# Fitting a nanobody to the helices of FliS

A helical surface poses a chemical problem: its backbone hydrogen bonds are mostly satisfied internally, so a binder must work largely with side chains. On the bacterial flagellar secretion chaperone FliS, that meant covering aromatic and aliphatic groups while accommodating nearby charges. All structures and effects on binding here were predicted computationally, not measured.

Target: MDQRRHAERTYHSVRVKTASGPRVILMFYEGGLKAAGLAKRKIIEGNIREAYKYRGKLLCVLSGLLSSLTVEAGHKEVNSFLFLYSYMSKLAREAQIDKQDHASFDEIMRILTELRSSWQRMLVDNGIV

Starting nanobody: QVQLVEYGGGSVQAGGYLRLSCVASGSTISSYLVGWYRQAPGKERELVASILGSGSAPYADSVKGRFTISRDNAKNTVYLQMNSLKPEDTAVYYCAAVRLASPFADYWGQGTQVTVSS

Predicted structure:
């Protein structure tokens, strides 16, 4: 493999990892929406065990968002997004799943929908997607 | 660029109420996460409530049920209605706006003093 082709592959690998940071955030928003929607659906169906499973998946996504935001910011100071992600995590943890109350997941879905829409518009506007 | 100015601070007896306004200029704030923060002497700044363009509004536990954040997009203004005020609510209150797509850039008002006497 010649040097030019190796350099191009190396550049694309690094650029993809660097450029995929914003795409990773979008994937987290979309994954969170899917998990919250499934948790809500299972609550409505009365399938409490599966609702807890999807709450678990949602909590994992929110943990990823918290970690990803901290890494991107380079700071651990007070941040409105840190508060917002932590708030969603609290809503998910305290959700009254055993009482078939899906209101926490409705609120999480409203927040993630707005975040996803804004983030997706930014990616489109900057030619990333 | 967004410029923010807070209004409505003052002194009030415990159990009273105040309404703070955060008036934005330079850009519409509908695409921003707008929050009210407070800082008491010797304490860390804390988020009190925030509101998204959709109207979703997370609150800190210490104010939930007593404070209500709302927005009026026609006036480019965000409000904080503070009911059942307590001495521990005494602080400088700041309005801040953060772009939903750029979490590193935030805009802050100068702050307004709220003092709650027992």
């Amino acid at each position: 493999m010649d040097q030019r082709r190796h350099a191009e592959r190396t550049y694309h690998s690094v650029r993809v990892k660097t450029a995929s940071g914003p795409r990773v955030i979008l994937m987290f928003y979309e994954g969170g929406l899917k998990a919250a929607g499934l948790a809500k659906r299972k609550i409505i169906e009365g399938n409490i065990r599966e609702a807890y499973k999807y709450r678990g998946k949602l909590l994992c996504v929110l943990s990823g968002l918290l970690s990803s935001l901290t890494v991107e910011a380079g700071h651990k100071e007070v941040n409105s997004f840190l508060f917002l992600y932590s708030y969603m995590s609290k809503l998910a943890r305290e959700a009254q799943i055993d009482k078939q109350d899906h209101a926490s997941f409705d609120e999480i879905m409203r927040i993630l929908t707005e975040l996803r829409s804004s983030w997706q518009r930014m990616l489109v506007d900057n030619g990333i997607v | 660029q967004v410029q923010l100015v807070e209004y409505g601070g003052g002194s009030v007896q415990a159990g009273g109420y105040l309404r703070l306004s955060c008036v934005a200029s330079g850009s519409t704030i509908s695409s921003y996460l707008v929050g009210w923060y407070r800082q008491a002497p010797g304490k860390e700044r804390e988020l009190v409530a925030s509101i998204l363009g959709s109207g979703s509004a997370p609150y800190a536990d210490s104010v939930k049920g007593r404070f209500t954040i709302s927005r009026d997009n026609a006036k480019n203004t965000v409000y904080l209605q503070m009911n059942s005020l307590k001495p521990e609510d005494t602080a400088v209150y700041y309005c801040a706006a953060v772009r939903l797509a750029s979490p590193f850039a935030d805009y802050w008002g100068q702050g307004t003093q709220v003092t709650v006497s027992s």

Numbering ran sequentially along each chain, with no antibody scheme. Initially, the binder's CDR2 loop lay against FliS Phe83, Leu84, Tyr87, Ile111 and Glu114, while CDR3 reached Phe81, Ser118 and Met122. Each candidate changed the binder and was compared with the working design, the best so far.

## p.Leu52Phe/p.Tyr59Arg

This CDR2 pair scored below the starting design. Phe52 kept leucine's contacts with FliS Ile111 and Glu114 but lost Leu84. The pose was different, with the backbone of Arg59 hydrogen-bonding to the target's Tyr87 and Glu107.

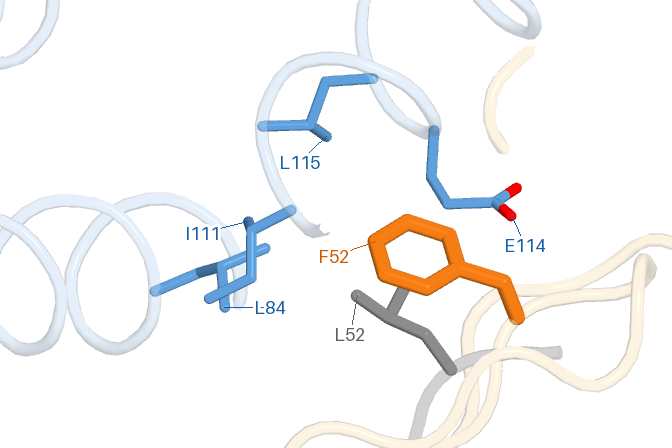
p.Leu52Phe beside FliS Leu84, Ile111 and Glu114, with the old side chain gray, the new orange and the target blue. These views use one predicted model apiece and draw its polar contacts as dashes; a bond that most other predictions lack is treated as absent in the text.

## p.Leu52His/p.Ala57Tyr/p.Pro58Ile

The modelled interface deteriorated sharply. Binder Leu52 and Pro58 had both rested on FliS Leu84, and Ala57 had grazed Tyr87. Added polarity or bulk may have disrupted this patch, but no reliable pose emerged.

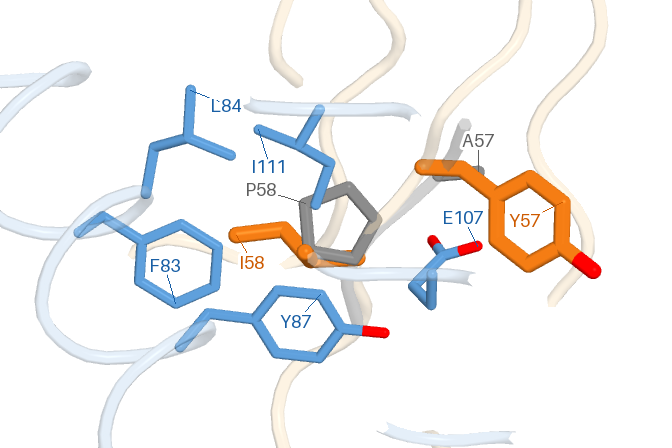
p.Pro58Ile/p.Ala57Tyr overlaid on the earlier pose, near FliS Phe83, Leu84 and Tyr87.

## p.Pro58Gln/p.Ala105Gly/p.Asp106Ala

These changes were predicted to destabilize the complex severely, leaving its arrangement uncertain. Of the replaced residues, only Pro58 had steadily touched FliS, at Phe83, Leu84 and Tyr87. Polar glutamine there was a plausible, unproven cause.

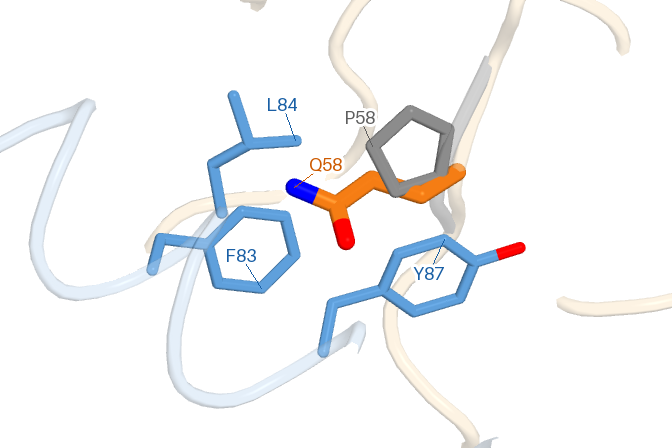
p.Pro58Gln overlaid on the earlier pose, near FliS Phe83, Leu84 and Tyr87.

## p.Ser30Tyr/p.Ser56Leu

This candidate scored below the working design. CDR1 position 30 stayed clear of the target, while Leu56 settled on FliS Ile111, which serine had only brushed. The pose moved, and the contacts did not explain the loss.

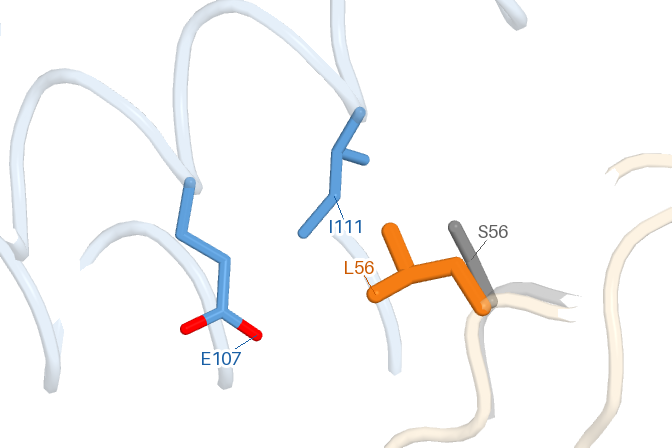
p.Ser56Leu beside FliS Glu107 and Ile111.

## p.Phe104Asn/p.Asp106Glu

The modelled interface improved, and this CDR3 pair entered the working design. Neither old residue had a steady contact. Asn104 only grazed FliS Ser13 and Glu106 remained unengaged, so the gain had no evident structural explanation.

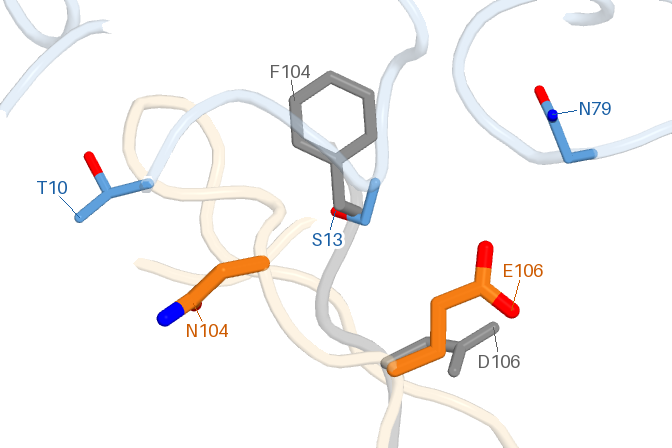
p.Phe104Asn/p.Asp106Glu near FliS Thr10, Ser13 and Asn79.

## p.Ser54Pro/p.Pro103Tyr

The pair scored far below the working design. Tyr103 reached much further than proline, contacting FliS Val16, Phe81 and Trp119, among others. However, the pose shifted, and position 54 lost its hydrogen bonds to the target's Glu114. Proline has neither serine's hydroxyl nor a backbone NH, which probably mattered.

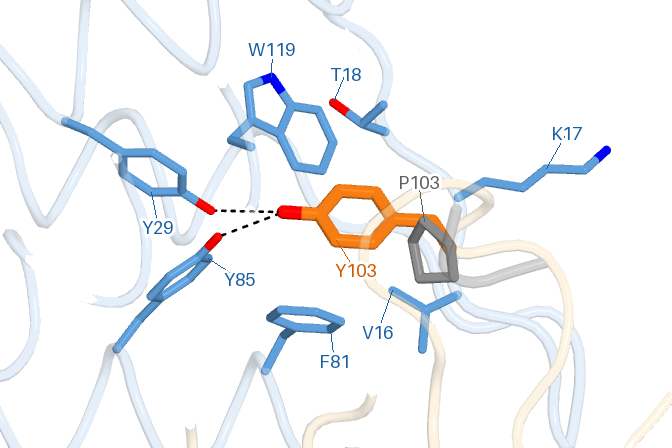
p.Pro103Tyr among FliS Val16, Phe81, Tyr85 and Trp119.

## p.Leu100Met/p.Asn104Leu

A large destabilization was predicted. Both new CDR3 side chains reached FliS Phe81 and Trp119, but position 100 left Glu114. In the shifted pose, binder Leu52 lost Leu84 and binder Ala101 lost Ser118, perhaps offsetting the new hydrophobic contacts.

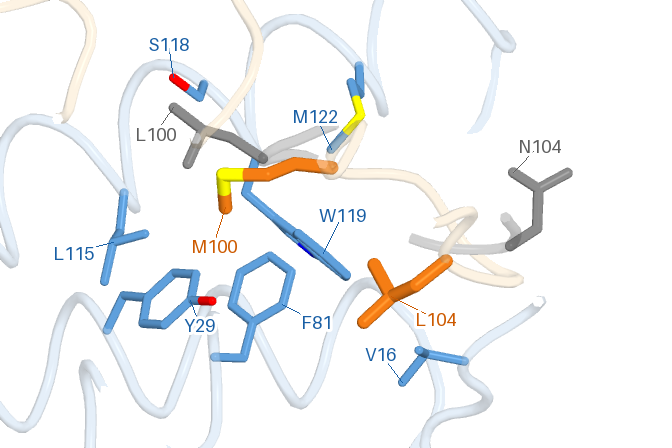
p.Leu100Met/p.Asn104Leu near FliS Val16, Phe81 and Trp119.

## p.Ser54Leu/p.Leu100Phe/p.Asn104Phe

Here the modelled interface deteriorated greatly. Both rings met FliS Phe81, and Phe104 also reached Val16 and Trp119. Leu54 kept the backbone bond to the target's Glu114 but lacked serine's side-chain bond. The pose moved, and binder Ala101 left Ser118 and Met122. No single change could be blamed.

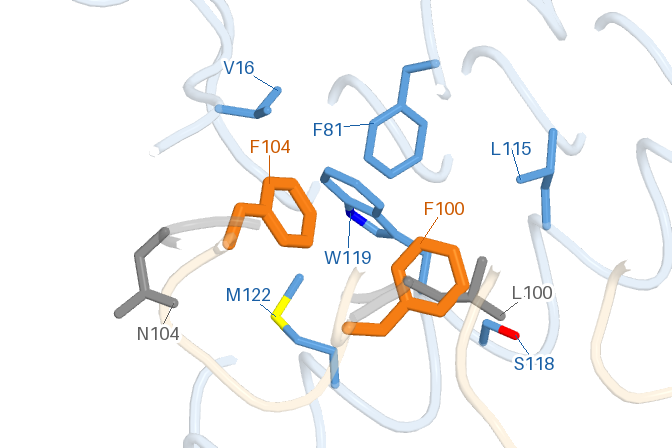
p.Leu100Phe/p.Asn104Phe near FliS Val16, Phe81, Ser118 and Trp119.

## p.Val98Thr/p.Leu100Tyr/p.Glu106His

This trio was predicted to destabilize the complex. Thr98 added a hydrogen bond to FliS Ser80, Tyr100 spread over Phe81, Leu115 and Trp119, and His106 found Asn79. Binder Ala101 lost Ser118, but the contacts offered no clear reason for the decline.

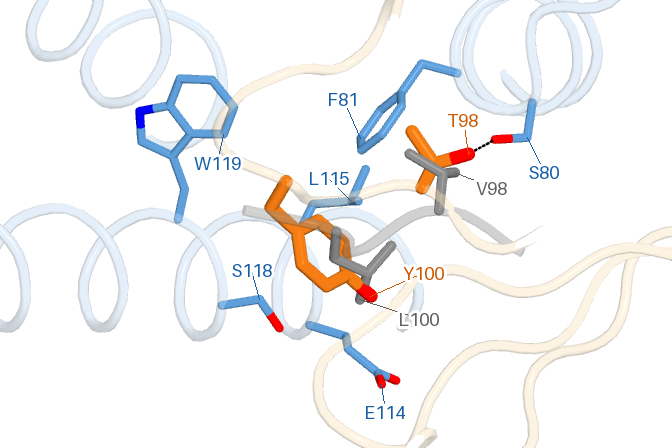
p.Leu100Tyr/p.Val98Thr near FliS Ser80, Phe81, Leu115 and Trp119.

## p.Leu100Glu/p.Asn104Phe

The candidate scored about level with the working design and was not kept. Glu100 hydrogen-bonded to FliS Ser118 but sat near the like-charged Glu114, while Phe104 touched Thr18. A shifted pose paired framework Arg45 with the target's Glu77, possibly balancing the repulsion.

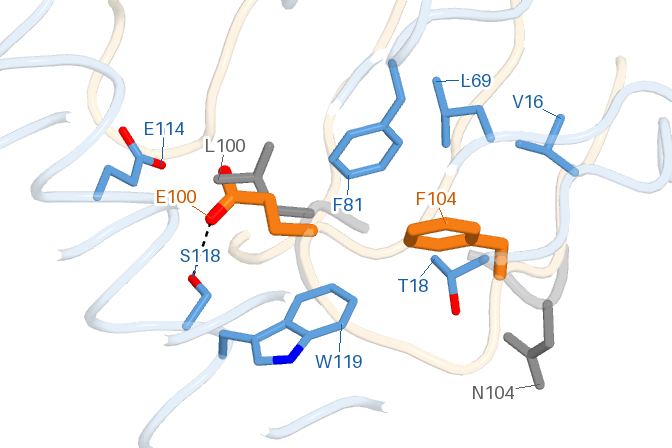
p.Leu100Glu/p.Asn104Phe near FliS Thr18, Glu114 and Ser118.

## p.Leu52Ile/p.Leu100Val

Although chemically conservative, these changes scored far below the working design. Ile52 traded FliS Leu84 and Ile111 for Leu115, and Val100 traded Glu114 for Phe81 and Trp119. Binder Gly53 lost its backbone bond to Glu114, suggesting that branching close to the backbone had disturbed CDR2.

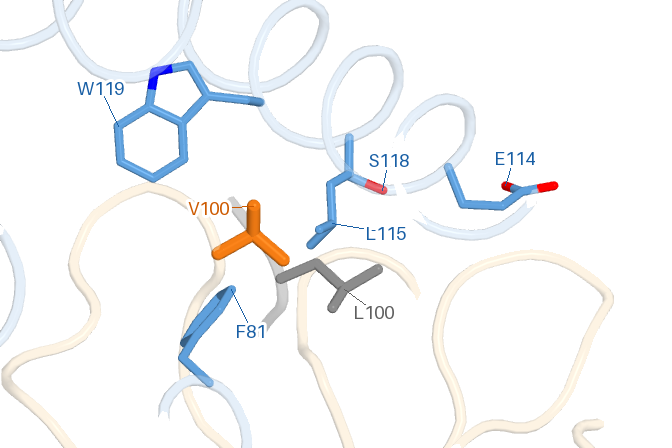
p.Leu100Val near FliS Phe81, Glu114, Ser118 and Trp119.

## p.Leu33Met/p.Leu100Gly

The modelled interface deteriorated. In CDR1, Met33 added a contact with FliS Leu84, but binder Leu52 lost that residue as the pose shifted. Gly100 replaced leucine's packing with a backbone bond to the target's Ser118, perhaps a poor exchange.

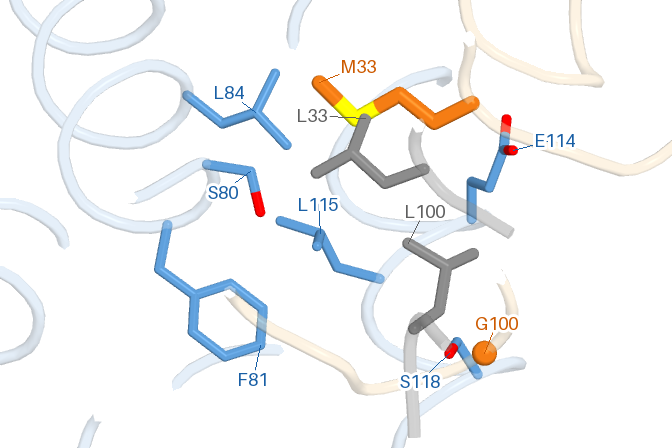
p.Leu100Gly/p.Leu33Met near FliS Ser80, Leu84 and Ser118.

## p.Pro58Ala/p.Leu100Phe/p.Asn104Phe

This combination was predicted to stabilize the complex and became the working design. Ala58 kept proline's contacts with FliS Phe83 and Tyr87. Phe100 met Phe81 and Ser118, while the restored Phe104 covered Val16, Phe81, Trp119 and Met122. The pose shifted, bringing framework Ala60 onto the target's Phe83.

The same rings had fared badly alongside Leu54 and Pro58. Alanine may have let the binder settle so that both fitted well.

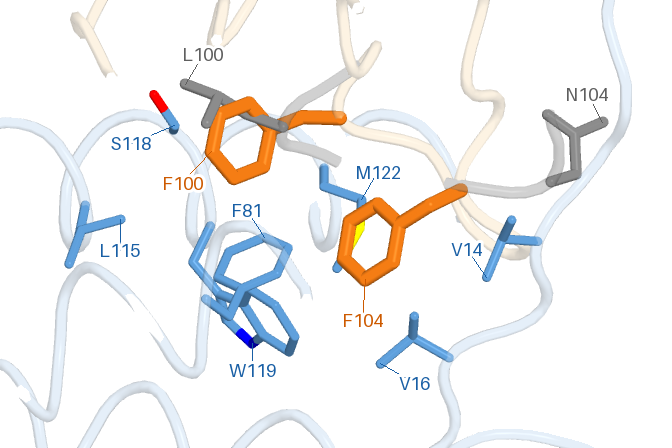
p.Leu100Phe/p.Asn104Phe among FliS Val16, Phe81, Trp119 and Met122.

## p.Ala58Asn/p.Phe100Leu

The modelled interface deteriorated drastically, and no dependable pose remained. The changes removed a ring from FliS Phe81 and put an amide where alanine had met Phe83 and Tyr87. Since Leu100 had been tolerated earlier, Asn58 was the likelier cause.

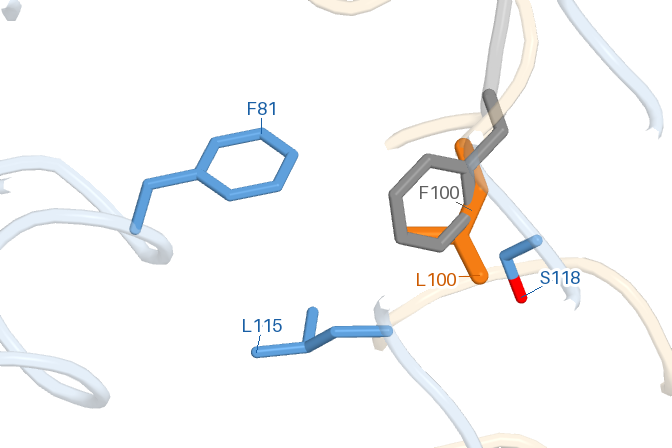
p.Phe100Leu overlaid on the earlier pose, near FliS Phe81, Leu115 and Ser118.

## p.Ala57Gly/p.Glu106Asp/p.Tyr107Lys

This candidate scored far below the working design. Position 57 still only skimmed FliS, and positions 106 and 107 made no steady contacts. Yet the pose moved and binder Phe104 lost the target's Phe81, hinting at an indirect effect on loop shape.

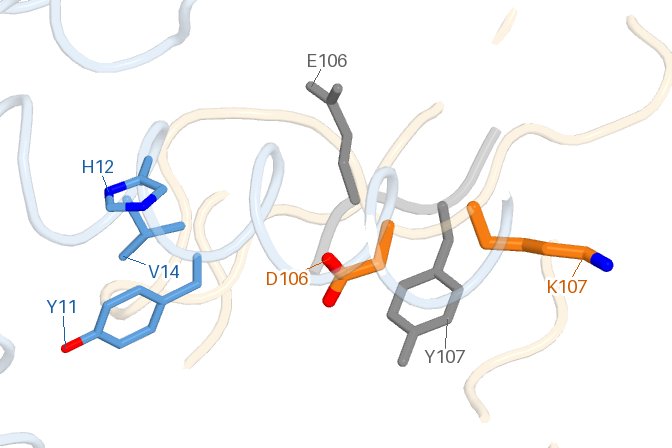
p.Glu106Asp/p.Tyr107Lys near FliS Tyr11, His12 and Val14.

## p.Ser50Leu/p.Leu52Asn/p.Ala57Trp

Severe destabilization was predicted, with no trustworthy pose. Binder Ser50 had touched FliS Phe83, and Leu52 had rested on Ile111 and Glu114. Making position 52 polar while enlarging positions 50 and 57 may have spoiled the fit of CDR2.

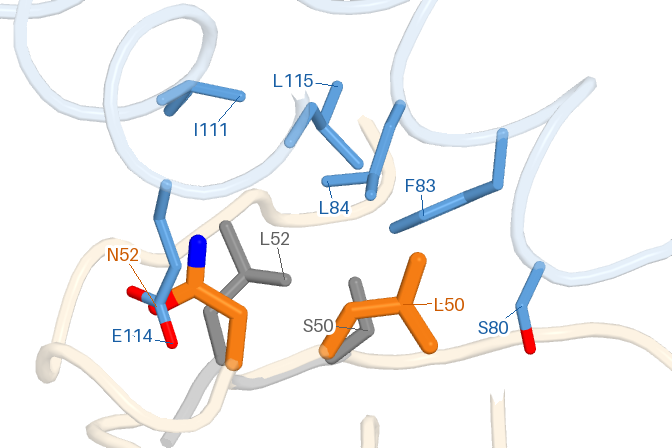
p.Leu52Asn/p.Ser50Leu overlaid on the earlier pose, near FliS Phe83, Leu84 and Ile111.

## p.Ser50Asn/p.Ser54Leu

The modelled interface improved, and both changes were kept. Asn50 retained FliS Phe83, added Leu84 and hydrogen-bonded to the backbone of Ser80. Leu54 replaced serine's side-chain bond to the target's Glu114 with packing, keeping the backbone bond. The backbones of binder Gly55 and Ser56 also engaged Glu114, plausibly compensating for the lost hydroxyl.

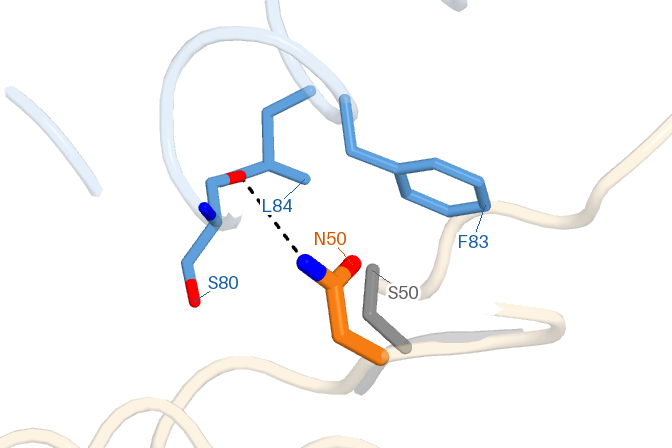
p.Ser50Asn beside FliS Ser80, Phe83 and Leu84.

## The resulting design

That candidate was the best overall, scoring far above the start with a confidently predicted interface. Its net changes were p.Ser50Asn/p.Ser54Leu/p.Pro58Ala/p.Leu100Phe/p.Asp106Glu.

Final nanobody: QVQLVEYGGGSVQAGGYLRLSCVASGSTISSYLVGWYRQAPGKERELVANILGLGSAAYADSVKGRFTISRDNAKNTVYLQMNSLKPEDTAVYYCAAVRFASPFAEYWGQGTQVTVSS

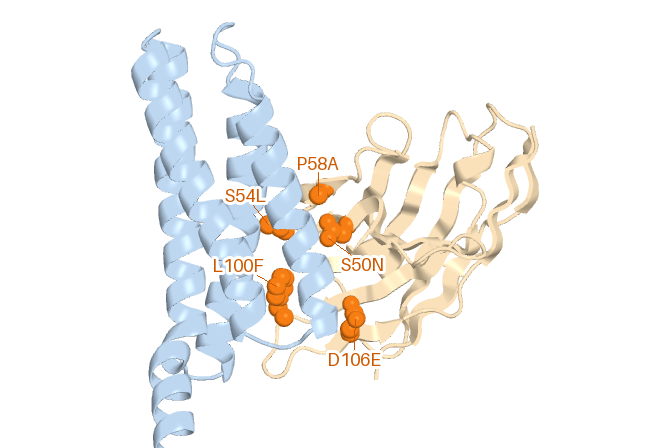
The final complex, with FliS pale blue, the nanobody pale orange and side chains differing from the start as orange spheres.

## What FliS asked of a binder

The predictions favored surrounding FliS Glu114 with backbone hydrogen bonds from binder positions 53 to 56. They also favored covering the target's Phe83, Leu84 and Tyr87 with a compact group: Leu52, a small nonpolar residue at 58, and Asn50, whose amide also reached the helix backbone. In CDR3, phenylalanines at 100 and 104 suited FliS Phe81, Trp119 and Met122, though only in some combinations. Framework Tyr37 and Asp61 supplied polar links to the target's Ser80 and Lys90.

Because changes always came together, the warnings remained inferences. The predictions disfavored replacing binder Leu52, putting proline at 54, placing longer or polar side chains at 58, and swapping Ala57 for glycine or a large ring. Extra contacts alone were a poor guide, especially when they came with the loss of existing ones.